# Antibody loop replacements against an ANTAR domain-containing protein

The target was an ANTAR domain-containing protein from Paraglaciecola sp.

Target sequence: MKKITNELELALQAIAEQKTINRAKLLLMQQLNYNESQAHRALQKQAMDQKVSLAEMSGLVIKASGSK

Starting antibody Fv: VH: EVQLVESGAEVKKPGASVKVSCKASGYTFTDYNIHWVRQAPGQRLEWMGWIMPYSNLAKYSQKFQDRVTITRDTSASTAYMELSSLRSEDTAIYYCARLHERSSGSDDGSDEPGNDYWGQGTLVTVSS VL: QSALTQPASVSGSPGQSITISCTGTSSDTGDFDDVSWFQQHPGKAPKLMLYDVSKRASGVSSRFSGSKSGNTASLTISGLQAEDEADYYCSSHAGSFTLVFGGGTKLTVL

This is the structural model for those sequences.
């Protein structure tokens, strides 16, 4: 029972993270006229440079995109 | 060739604001971060903040966060640094820079050395 | 105050080797694996010499090398030449989204 609950929590977290990443990509594609590959590479590059997860970087990009 | 060209020198009075521009050329502006670094005469380098041009995400040093705003105009390939409530100790040369990014190496077994690019510096003088 | 401590000055004679240290004094510097070194001659913008502790920037002589041990990075210049006389700054990330420079070291070639 406890093992199954932990596996479900991890799966839900991964789905939520992927949704955040996808939203950030769509914003970059719209704002900068990037294709999906370019948007992914931009997020991945910054996540690596800043030593944060791709999901965390994506969340920050989503927050920042609303300001301009 | 990559170039960063800054706006001209400024003379300001205490309490005013200054906005320095940094026009990038020779590369895709939205692919690289722009840092702002200042140096008062005879003093050390001070990192002020940076911006990711593709997202408008900016981060600031704690020292400057209440007075500095870093922005960009992607259609003009230009970054801006605005410093408000100027004081005499803000007299300095202000640089924009495209600094080395740790993810820029090659995967094909060739070593492509990193590089940095700096603007020429903008002298901002604050005096009464 | 700086999270990175450098000696104020270092000197050496032509042909000698010298080492400039850069010590992180804050947990915000993390693994200290992203240290860069910049050279600045009077009246000029800084120039990147080393990045990621030990990798040389484009066009930089192999006389410049870097290493680290724990939270102390070192820049070593072998075969000192007059043109090496300059200020040298280390830098590192100070947390996930900020950068810090060390206080700088004036290298004099005697």
């Amino acid at each position: 029972m406890k093992k199954i609950t932990n596996e479900l929590e991890l799966a839900l977290q991964a789905i939520a993270e992927q949704k955040t990443i996808n939203r950030a990509k769509l914003l970059l594609m719209q704002q900068l006229n990037y294709n999906e590959s370019q948007a992914h590479r931009a997020l991945q590059k910054q996540a690596m440079d800043q030593k944060v997860s791709l999901a965390e970087m994506s969340g920050l990009v989503i927050k920042a995109s609303g300001s301009k | 060739e990559v170039q960063l060209v800054e706006s001209g020198a400024e003379v300001k009075k205490p309490g005013a604001s200054v906005k320095v521009s940094c026009k990038a050329s020779g590369y895709t502006f939205t692919d690289y971060n722009i840092h702002w670094v200042r140096q008062a005469p005879g003093q050390r380098l001070e990192w002020m903040g940076w911006i990711m041009p593709y997202s408008n995400l900016a981060k600031y040093s704690q020292k400057f966060q209440d007075r500095v705003t870093i922005t960009r105009d992607t259609s003009a390939s230009t970054a801006y640094m605005e410093l408000s409530s100027l004081r005499s100790e803000d007299t300095a040369i202000y640089y924009c820079a495209r600094l080395h990014e740790r993810s820029s190496g090659s995967d094909d077994g060739s070593d492509e050395p990193g590089n940095d690019y700096w603007g020429q510096g903008t002298l901002v003088t604050v005096s009464s | 105050q700086s999270a990175l401590t450098q000696p104020a000055s270092v000197s050496g004679s032509p042909g000698q080797s010298i080492t400039i240290s850069c010590t992180g004094t804050s947990s915000d510097t993390g693994d200290f694996d992203d240290v860069s070194w910049f050279q600045q001659h009077p009246g000029k913008a800084p120039k990147l010499m080393l990045y990621d502790v030990s990798k040389r920037a484009s066009g930089v002589s192999s006389r410049f090398s870097g290493s680290k041990s724990g939270n102390t990075a070192s820049l070593t210049i072998s075969g000192l030449q007059a043109e090496d006389e300059a200020d040298y700054y280390c830098s590192s990330h100070a947390g996930s989204f900020t950068l810090v420079f060390g206080g700088g070291t004036k290298l004099t070639v005697l």

All structures and binding effects described here came from computation rather than experiment.

## The CDR loops

Variant 1 made the replacement H:Gly105→Glu in CDR-H3. (H: and L: mark the antibody's heavy and light chains, unprefixed residues belong to the target, and each chain is numbered sequentially.) The starting design served as the reference, the best design so far, but it could not be placed reliably on the target, so the glycine had no assignable partner. The replacement was predicted to weaken binding. The pose remained uncertain, leaving no contacts to explain why.

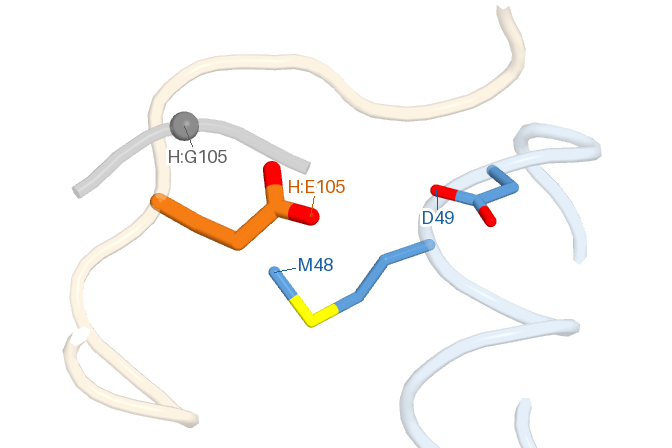
H:Gly105→Glu near Met48 and Asp49, with the old binder laid onto the new pose; in close-ups the old side chain is gray, the new one orange and the target's residues blue. The close-ups each come from a single predicted structure, whose polar contacts are dashed; only those that persist from model to model count as bonds in the text.

Variant 2 combined H:Tyr54→Asn and H:Asn56→Ser in CDR-H2 with H:Glu101→Gly and H:Ser103→His in CDR-H3, all at positions without known partners. It came out behind in the prediction and found no dependable binding mode.

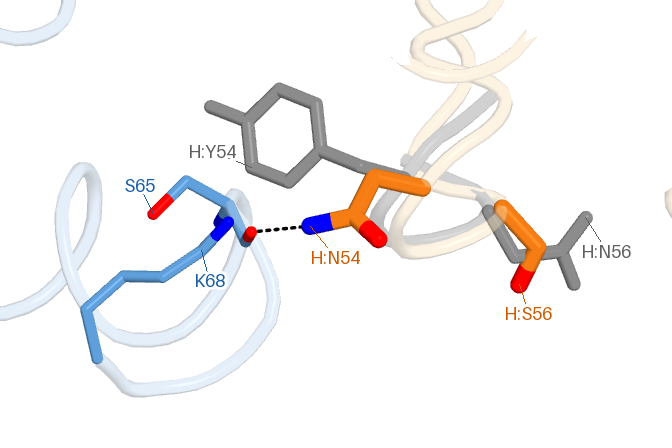
H:Tyr54→Asn and H:Asn56→Ser near Ser65 and Lys68, with the old binder laid onto the new pose.

Variant 3 reversed a charge in CDR-H3 with H:Arg102→Glu and added L:His93→Thr in CDR-L3. Neither old residue had an established contact. The pair was predicted to weaken binding, and the antibody's placement stayed unresolved.

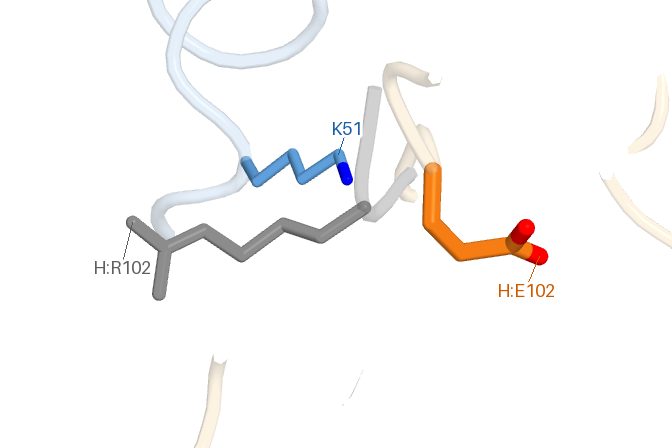
H:Arg102→Glu near Lys51, with the old binder laid onto the new pose.

Variant 4 carried H:Tyr54→Asp, H:Arg102→Ser, L:Thr29→Val in CDR-L1 and L:Leu99→Ser in CDR-L3, again at positions with no defined contacts. It fell behind in the prediction, with no trustworthy pose to suggest a cause.

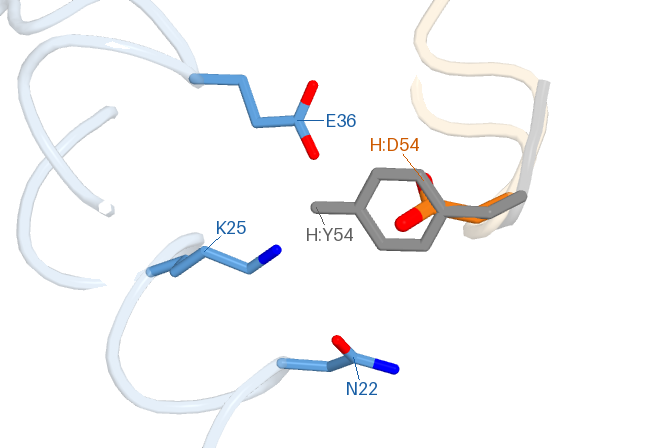
H:Tyr54→Asp near Asn22, Lys25 and Glu36, with the old binder laid onto the new pose.

Variant 5 made only H:Tyr54→Ile, exchanging an aromatic residue of unknown contacts for a branched aliphatic one. This was predicted to strengthen binding greatly. A defined pose emerged, with the isoleucine nestled against Leu28, Leu32 and Ala42. These helical residues formed a nonpolar patch, and covering it with a compact hydrophobic side chain probably anchored the antibody. Variant 5 became the reference.

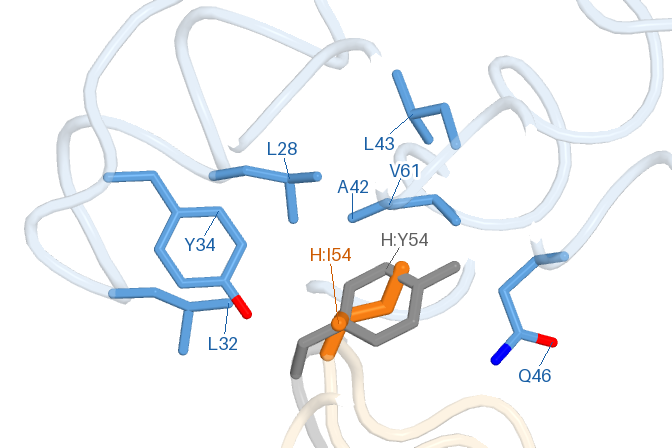
H:Tyr54→Ile among Leu28, Leu32, Tyr34, Ala42, Leu43, Gln46 and Val61.

## The surface from Lys45 to Lys51

Variant 6 introduced H:Glu101→Ser. The glutamate had formed a salt bridge with Lys45 while lying close to the like charge of Asp49. The variant came out behind in the prediction. Serine hydrogen-bonded to both residues, and further contacts appeared: H:Tyr32 with Lys45, H:Ser55 with Val61, and a backbone hydrogen bond from H:Arg102 to Asp49. Losing the salt bridge may have outweighed these gains in this setting, although the contacts alone did not settle the matter.

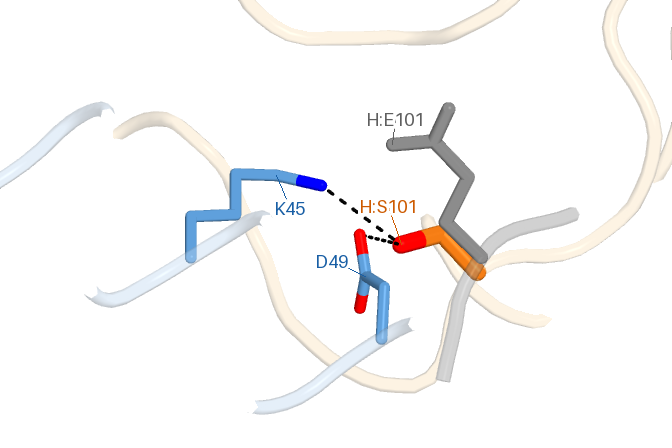
H:Glu101→Ser beside Lys45 and Asp49.

Variant 7 combined H:Glu101→Ser with H:Asn56→Pro, L:Asp33→Trp in CDR-L1 and L:His93→Lys. In the reference, H:Glu101 paired with Lys45, H:Asn56 grazed Ala64, L:Asp33 formed a salt bridge with Lys51, and L:His93 had no persistent partner. Together the replacements were predicted to strengthen binding.

The serine again hydrogen-bonded to Lys45 and Asp49, the proline rested on Ala64 and Ser65, and the tryptophan lay against Lys51. L:Lys93 brushed Gln50, and H:Ser55 reached Val61. Proline can stiffen a loop and tryptophan can cover the aliphatic stem of a lysine, so either may have helped, but no single replacement could be credited. All four were carried into the new reference.

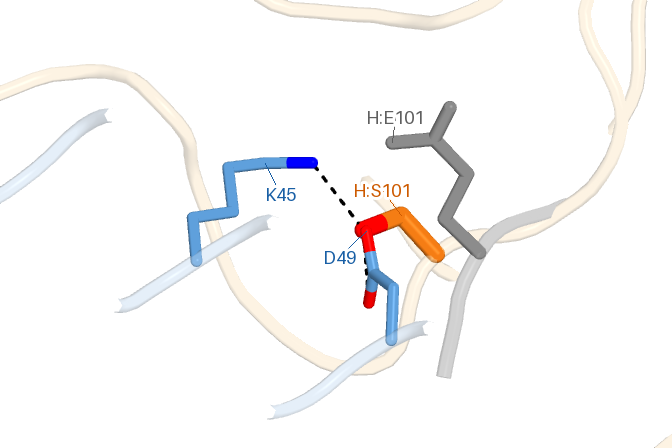
H:Glu101→Ser with Lys45 and Asp49 in variant 7.

Variant 8 made L:Trp33→Asp and L:Lys93→Ile, replacing the ring against Lys51 and the lysine at the edge of Gln50. It was predicted to weaken binding. Yet L:Asp33 and L:Asp34 both formed salt bridges with Lys51, L:Ile93 leaned on that lysine, and H:Ser103 met Met48, while H:Pro56 lost its hold on Ala64. Exposed salt bridges compete with water and may have been a poor exchange for the lost packing.

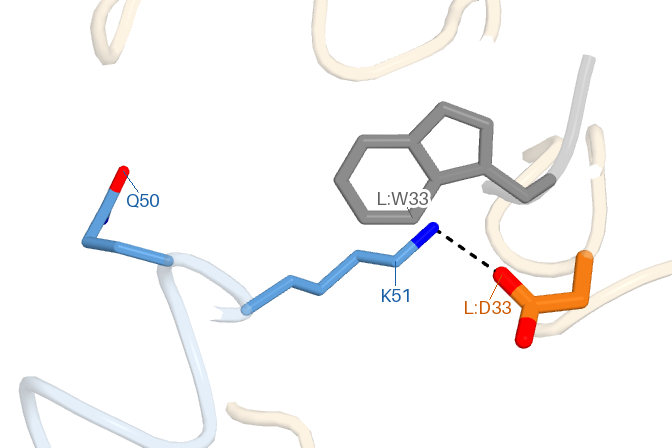
L:Trp33→Asp beside Gln50 and Lys51.

## The heavy-chain loops and their light-chain neighbours

Variant 9 comprised H:Ile54→Asp, H:Ser55→Gly, H:Pro56→Arg and H:Ser101→Glu. The old CDR-H2 residues had covered the Leu28 patch, Val61, Ala64 and Ser65, while H:Ser101 had bonded to Lys45 and Asp49. The variant came out far behind in the prediction and could no longer be placed with confidence. Bringing charges onto a largely nonpolar surface was a plausible cause.

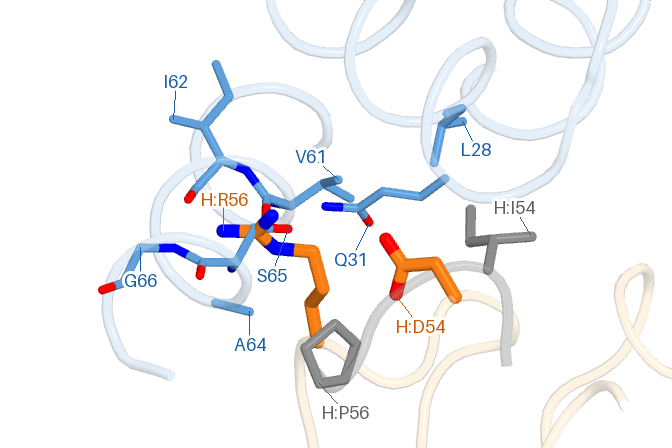
H:Ile54→Asp and H:Pro56→Arg laid onto the earlier design's pose, near Leu28, Gln31, Val61, Ile62, Ala64, Ser65 and Gly66.

Variant 10 made H:Asp111→Ser at a CDR-H3 position with no lasting contact. Predicted binding was essentially unchanged. The serine also stayed clear of the target, which probably explained the indifference, and the reference was kept.

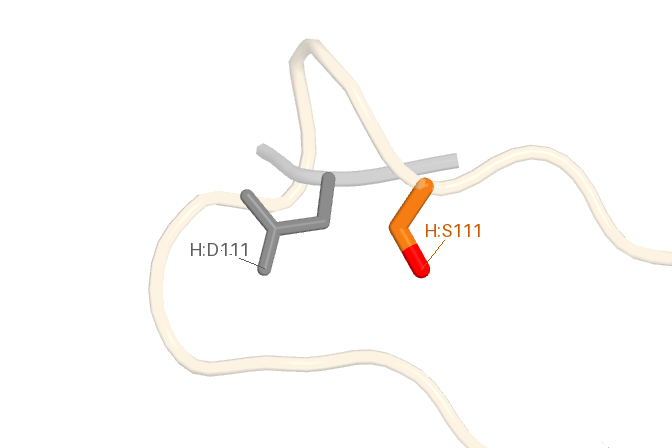
H:Asp111→Ser, with no target residue close enough to be drawn.

Variant 11 brought together H:Met52→Asp, H:Ser55→Gly, L:Trp33→Asn and L:Ala94→Thr. The methionine had lain against Gln46 and Met57, the serine against Val61 and the tryptophan against Lys51, whereas the alanine had no regular partner. The set was predicted to weaken binding severely, and the defined pose disappeared. Stripping packing surface from both chains at once probably left too little to hold it.

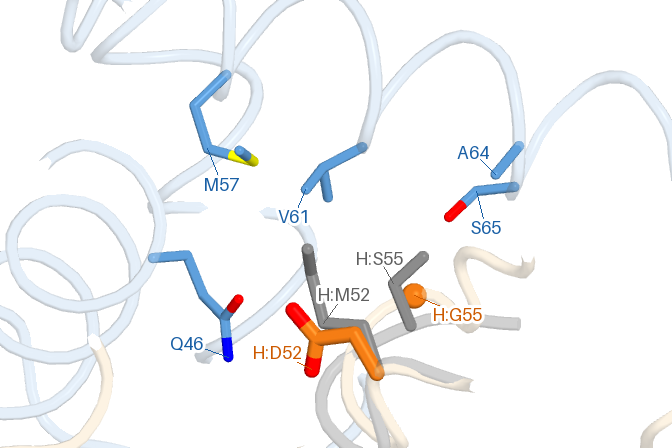
H:Met52→Asp and H:Ser55→Gly laid onto the earlier design's pose, near Gln46, Met57, Val61, Ala64 and Ser65.

Variant 12 paired H:Ile54→Asp with L:Phe97→Asp in CDR-L3. The isoleucine had occupied the Leu28 patch, and the phenylalanine had covered Gln50, Val52 and Leu60. The prediction put this variant far behind, with no reliable pose. Burying a carboxylate among nonpolar groups is costly, and either site, or both, could have imposed that penalty.

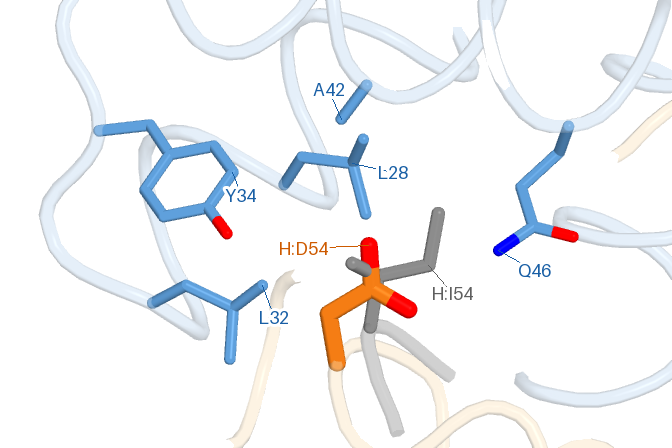
H:Ile54→Asp laid onto the earlier design's pose, near Leu28, Leu32, Tyr34, Ala42 and Gln46.

Variant 13 made H:Met52→Phe, H:Ile54→Gly, H:Pro56→Leu and H:Ser103→Phe. The first three positions had engaged Gln46 and Met57, the Leu28 patch, and Ala64 and Ser65, respectively; H:Ser103 had only skimmed Lys45, Met48 and Asp49. The combination was predicted to weaken binding, though the pose survived.

H:Phe52 met Gln46 and Val61, and H:Phe103 spread over Arg41, Lys45 and Met48, but H:Gly54 scarcely reached Leu28 and Leu32, and H:Leu56 only grazed Ala64. H:Asp31 exchanged its backbone hydrogen bond to Lys45 for a bond to Tyr34, H:Leu57 met Leu60, H:Asp111 paired with Lys45, and H:Ser55 left Val61. The new contacts apparently did not make up for the looser fit of CDR-H2.

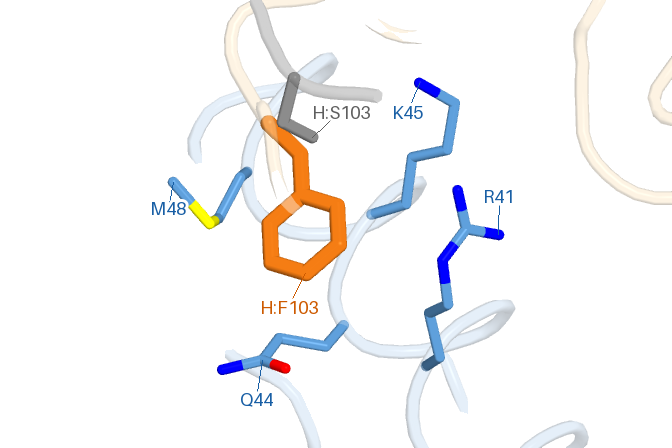
H:Ser103→Phe beside Arg41, Gln44, Lys45 and Met48.

## Individual side chains facing Ala42 to Asp49

Variant 14 made H:Ser101→Glu alone, replacing the hydroxyl that bonded to Lys45 and Asp49. It came out behind in the prediction. The salt bridge with Lys45 returned and L:Phe97 touched Met57, but the bond to Asp49 was lost. Because the opposite replacement had also fallen behind in variant 6, the preference here seemed to depend on the surrounding residues.

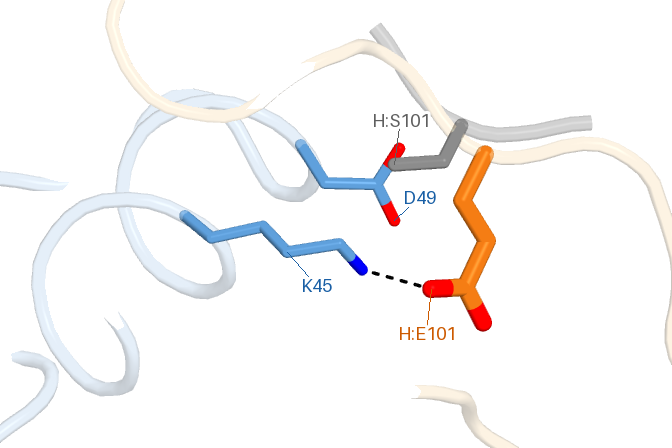
H:Ser101→Glu beside Lys45 and Asp49.

Variant 15 restored the starting residue with H:Ile54→Tyr, at the position facing Leu28, Leu32 and Ala42. This was predicted to weaken binding greatly. The tyrosine kept those contacts, reached Gln46 and hydrogen-bonded to the backbone of Ala42. L:Phe97 gained Met57, while H:Trp50 lost Gln50. The long ring may have fitted the patch poorly and shifted its neighbours; a longer list of contacts did not mean a better fit.

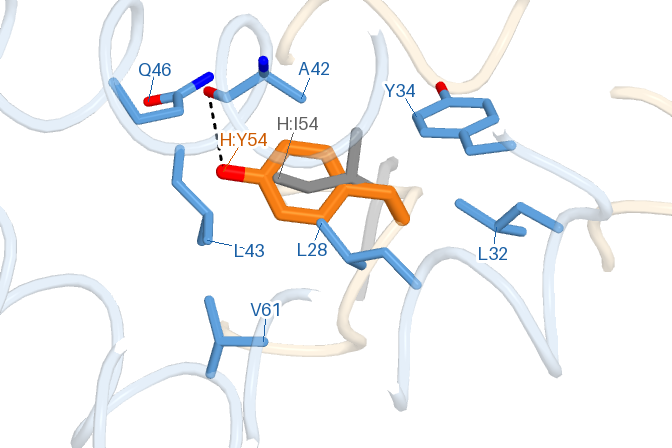
H:Ile54→Tyr among Leu28, Leu32, Tyr34, Ala42, Leu43, Gln46 and Val61.

Variant 16 made H:Asn33→Leu in CDR-H1, where the asparagine had hydrogen-bonded to Gln46. It finished far behind in the prediction, and its placement became uncertain. Leucine is close to asparagine in size but has no side-chain donor or acceptor, so it probably left the glutamine's amide without a partner.

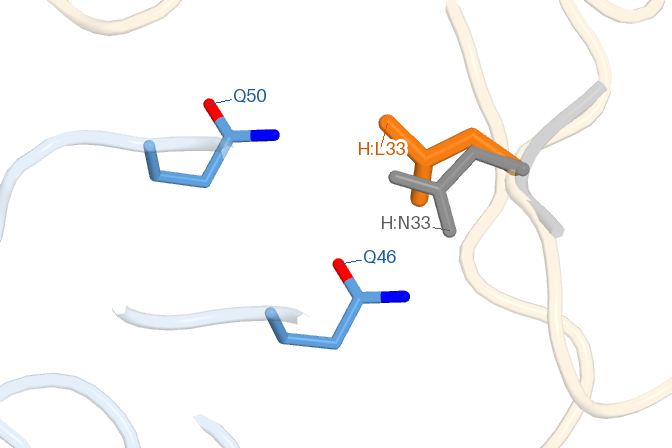
H:Asn33→Leu laid onto the earlier design's pose, near Gln46 and Gln50.

## The helical surface from Met57 to Ser65

Variant 17 combined H:Met52→Asp, H:Pro56→Asp, H:Asn115→Leu in CDR-H3 and L:Phe97→Asp. The methionine had contacted Gln46 and Met57, the proline Ala64 and Ser65, and the phenylalanine Gln50, Val52 and Leu60; the asparagine had no consistent contact. These replacements were predicted to weaken binding sharply, and no credible pose remained. The aspartates probably suited this mostly nonpolar face badly, though their effects could not be separated.

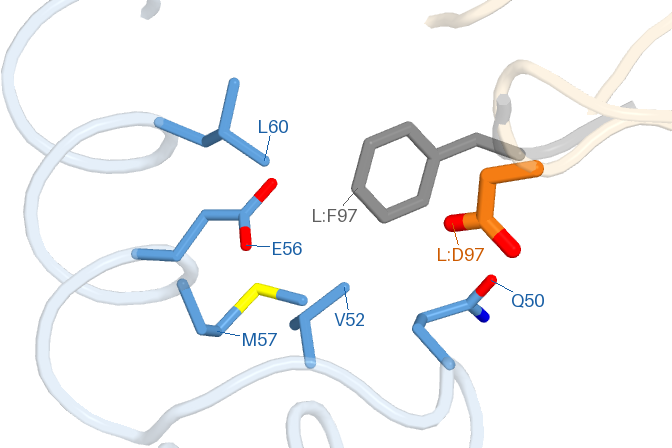
L:Phe97→Asp laid onto the earlier design's pose, near Gln50, Val52, Glu56, Met57 and Leu60.

Variant 18 made H:Pro53→Ala and H:Ser55→Ala in CDR-H2. The proline had no stable contact with the target, and the serine sat against Val61. The pair came out ahead in the prediction. H:Ala53 remained out of contact and H:Ala55 stayed on Val61, while H:Ile54 gained Gln46 and H:Arg102 gained Met48. A methyl group may have suited the valine better than a hydroxyl, or removing the proline may have let the loop settle. Both replacements were retained.

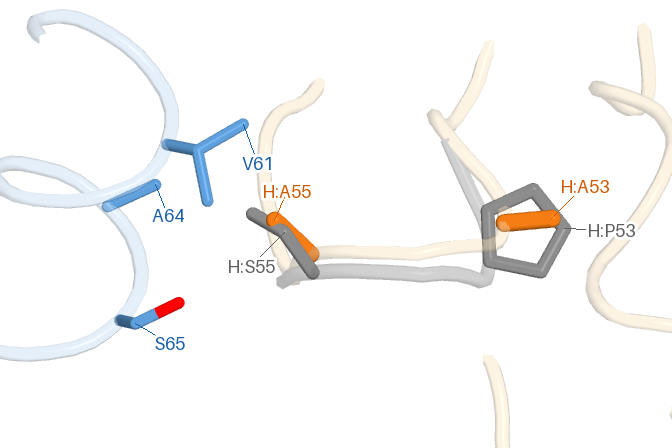
H:Ser55→Ala and H:Pro53→Ala near Val61, Ala64 and Ser65.

## The complex and the target's preferences

Variant 18 was the best design overall, far ahead of the start in the prediction and with a confidently modelled interface. It carried H:Pro53→Ala, H:Tyr54→Ile, H:Ser55→Ala, H:Asn56→Pro, H:Glu101→Ser, L:Asp33→Trp and L:His93→Lys.

Final antibody Fv: VH: EVQLVESGAEVKKPGASVKVSCKASGYTFTDYNIHWVRQAPGQRLEWMGWIMAIAPLAKYSQKFQDRVTITRDTSASTAYMELSSLRSEDTAIYYCARLHSRSSGSDDGSDEPGNDYWGQGTLVTVSS VL: QSALTQPASVSGSPGQSITISCTGTSSDTGDFWDVSWFQQHPGKAPKLMLYDVSKRASGVSSRFSGSKSGNTASLTISGLQAEDEADYYCSSKAGSFTLVFGGGTKLTVL

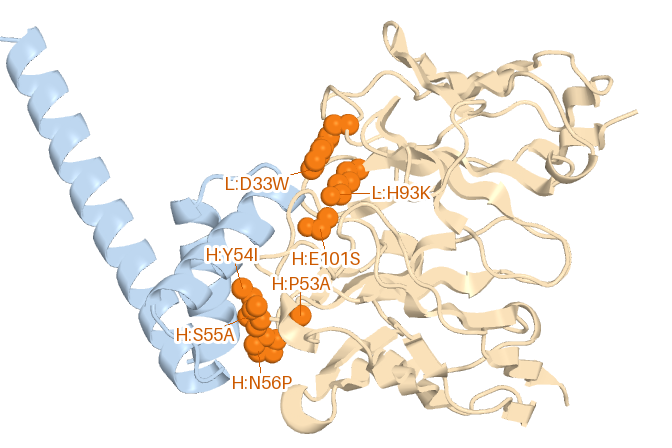
The whole final complex, with the target pale blue, the binder pale orange and the side chains that differ from the start shown as orange spheres.

The predictions favored, above all, a compact hydrophobic side chain on Leu28, Leu32 and Ala42, supplied by H:Ile54. They also favored nonpolar cover along the neighbouring surface: H:Met52 on Met57, H:Ala55 on Val61, H:Pro56 on Ala64 and Ser65, L:Phe97 on Val52 and Leu60, and L:Trp33 on Gln50 and Lys51. Support for these latter positions came only from combined replacements.

On the polar surface, the predictions favored a hydrogen-bonding partner for Gln46, as in H:Asn33. A small hydroxyl at H:101, linking Lys45 and Asp49, was preferred only alongside the other replacements of variant 7. In the final model, a salt bridge from H:Asp107 to Arg41 and hydrogen bonds from H:Thr30 to Tyr34 and from L:Lys93 to the Asp49 backbone added to this network.

The choices to avoid, according to the predictions, were tyrosine at H:54, leucine at H:33, and combinations that put charges on the nonpolar surfaces or emptied the Leu28 patch. Extra salt bridges and hydrogen bonds did not by themselves strengthen predicted binding.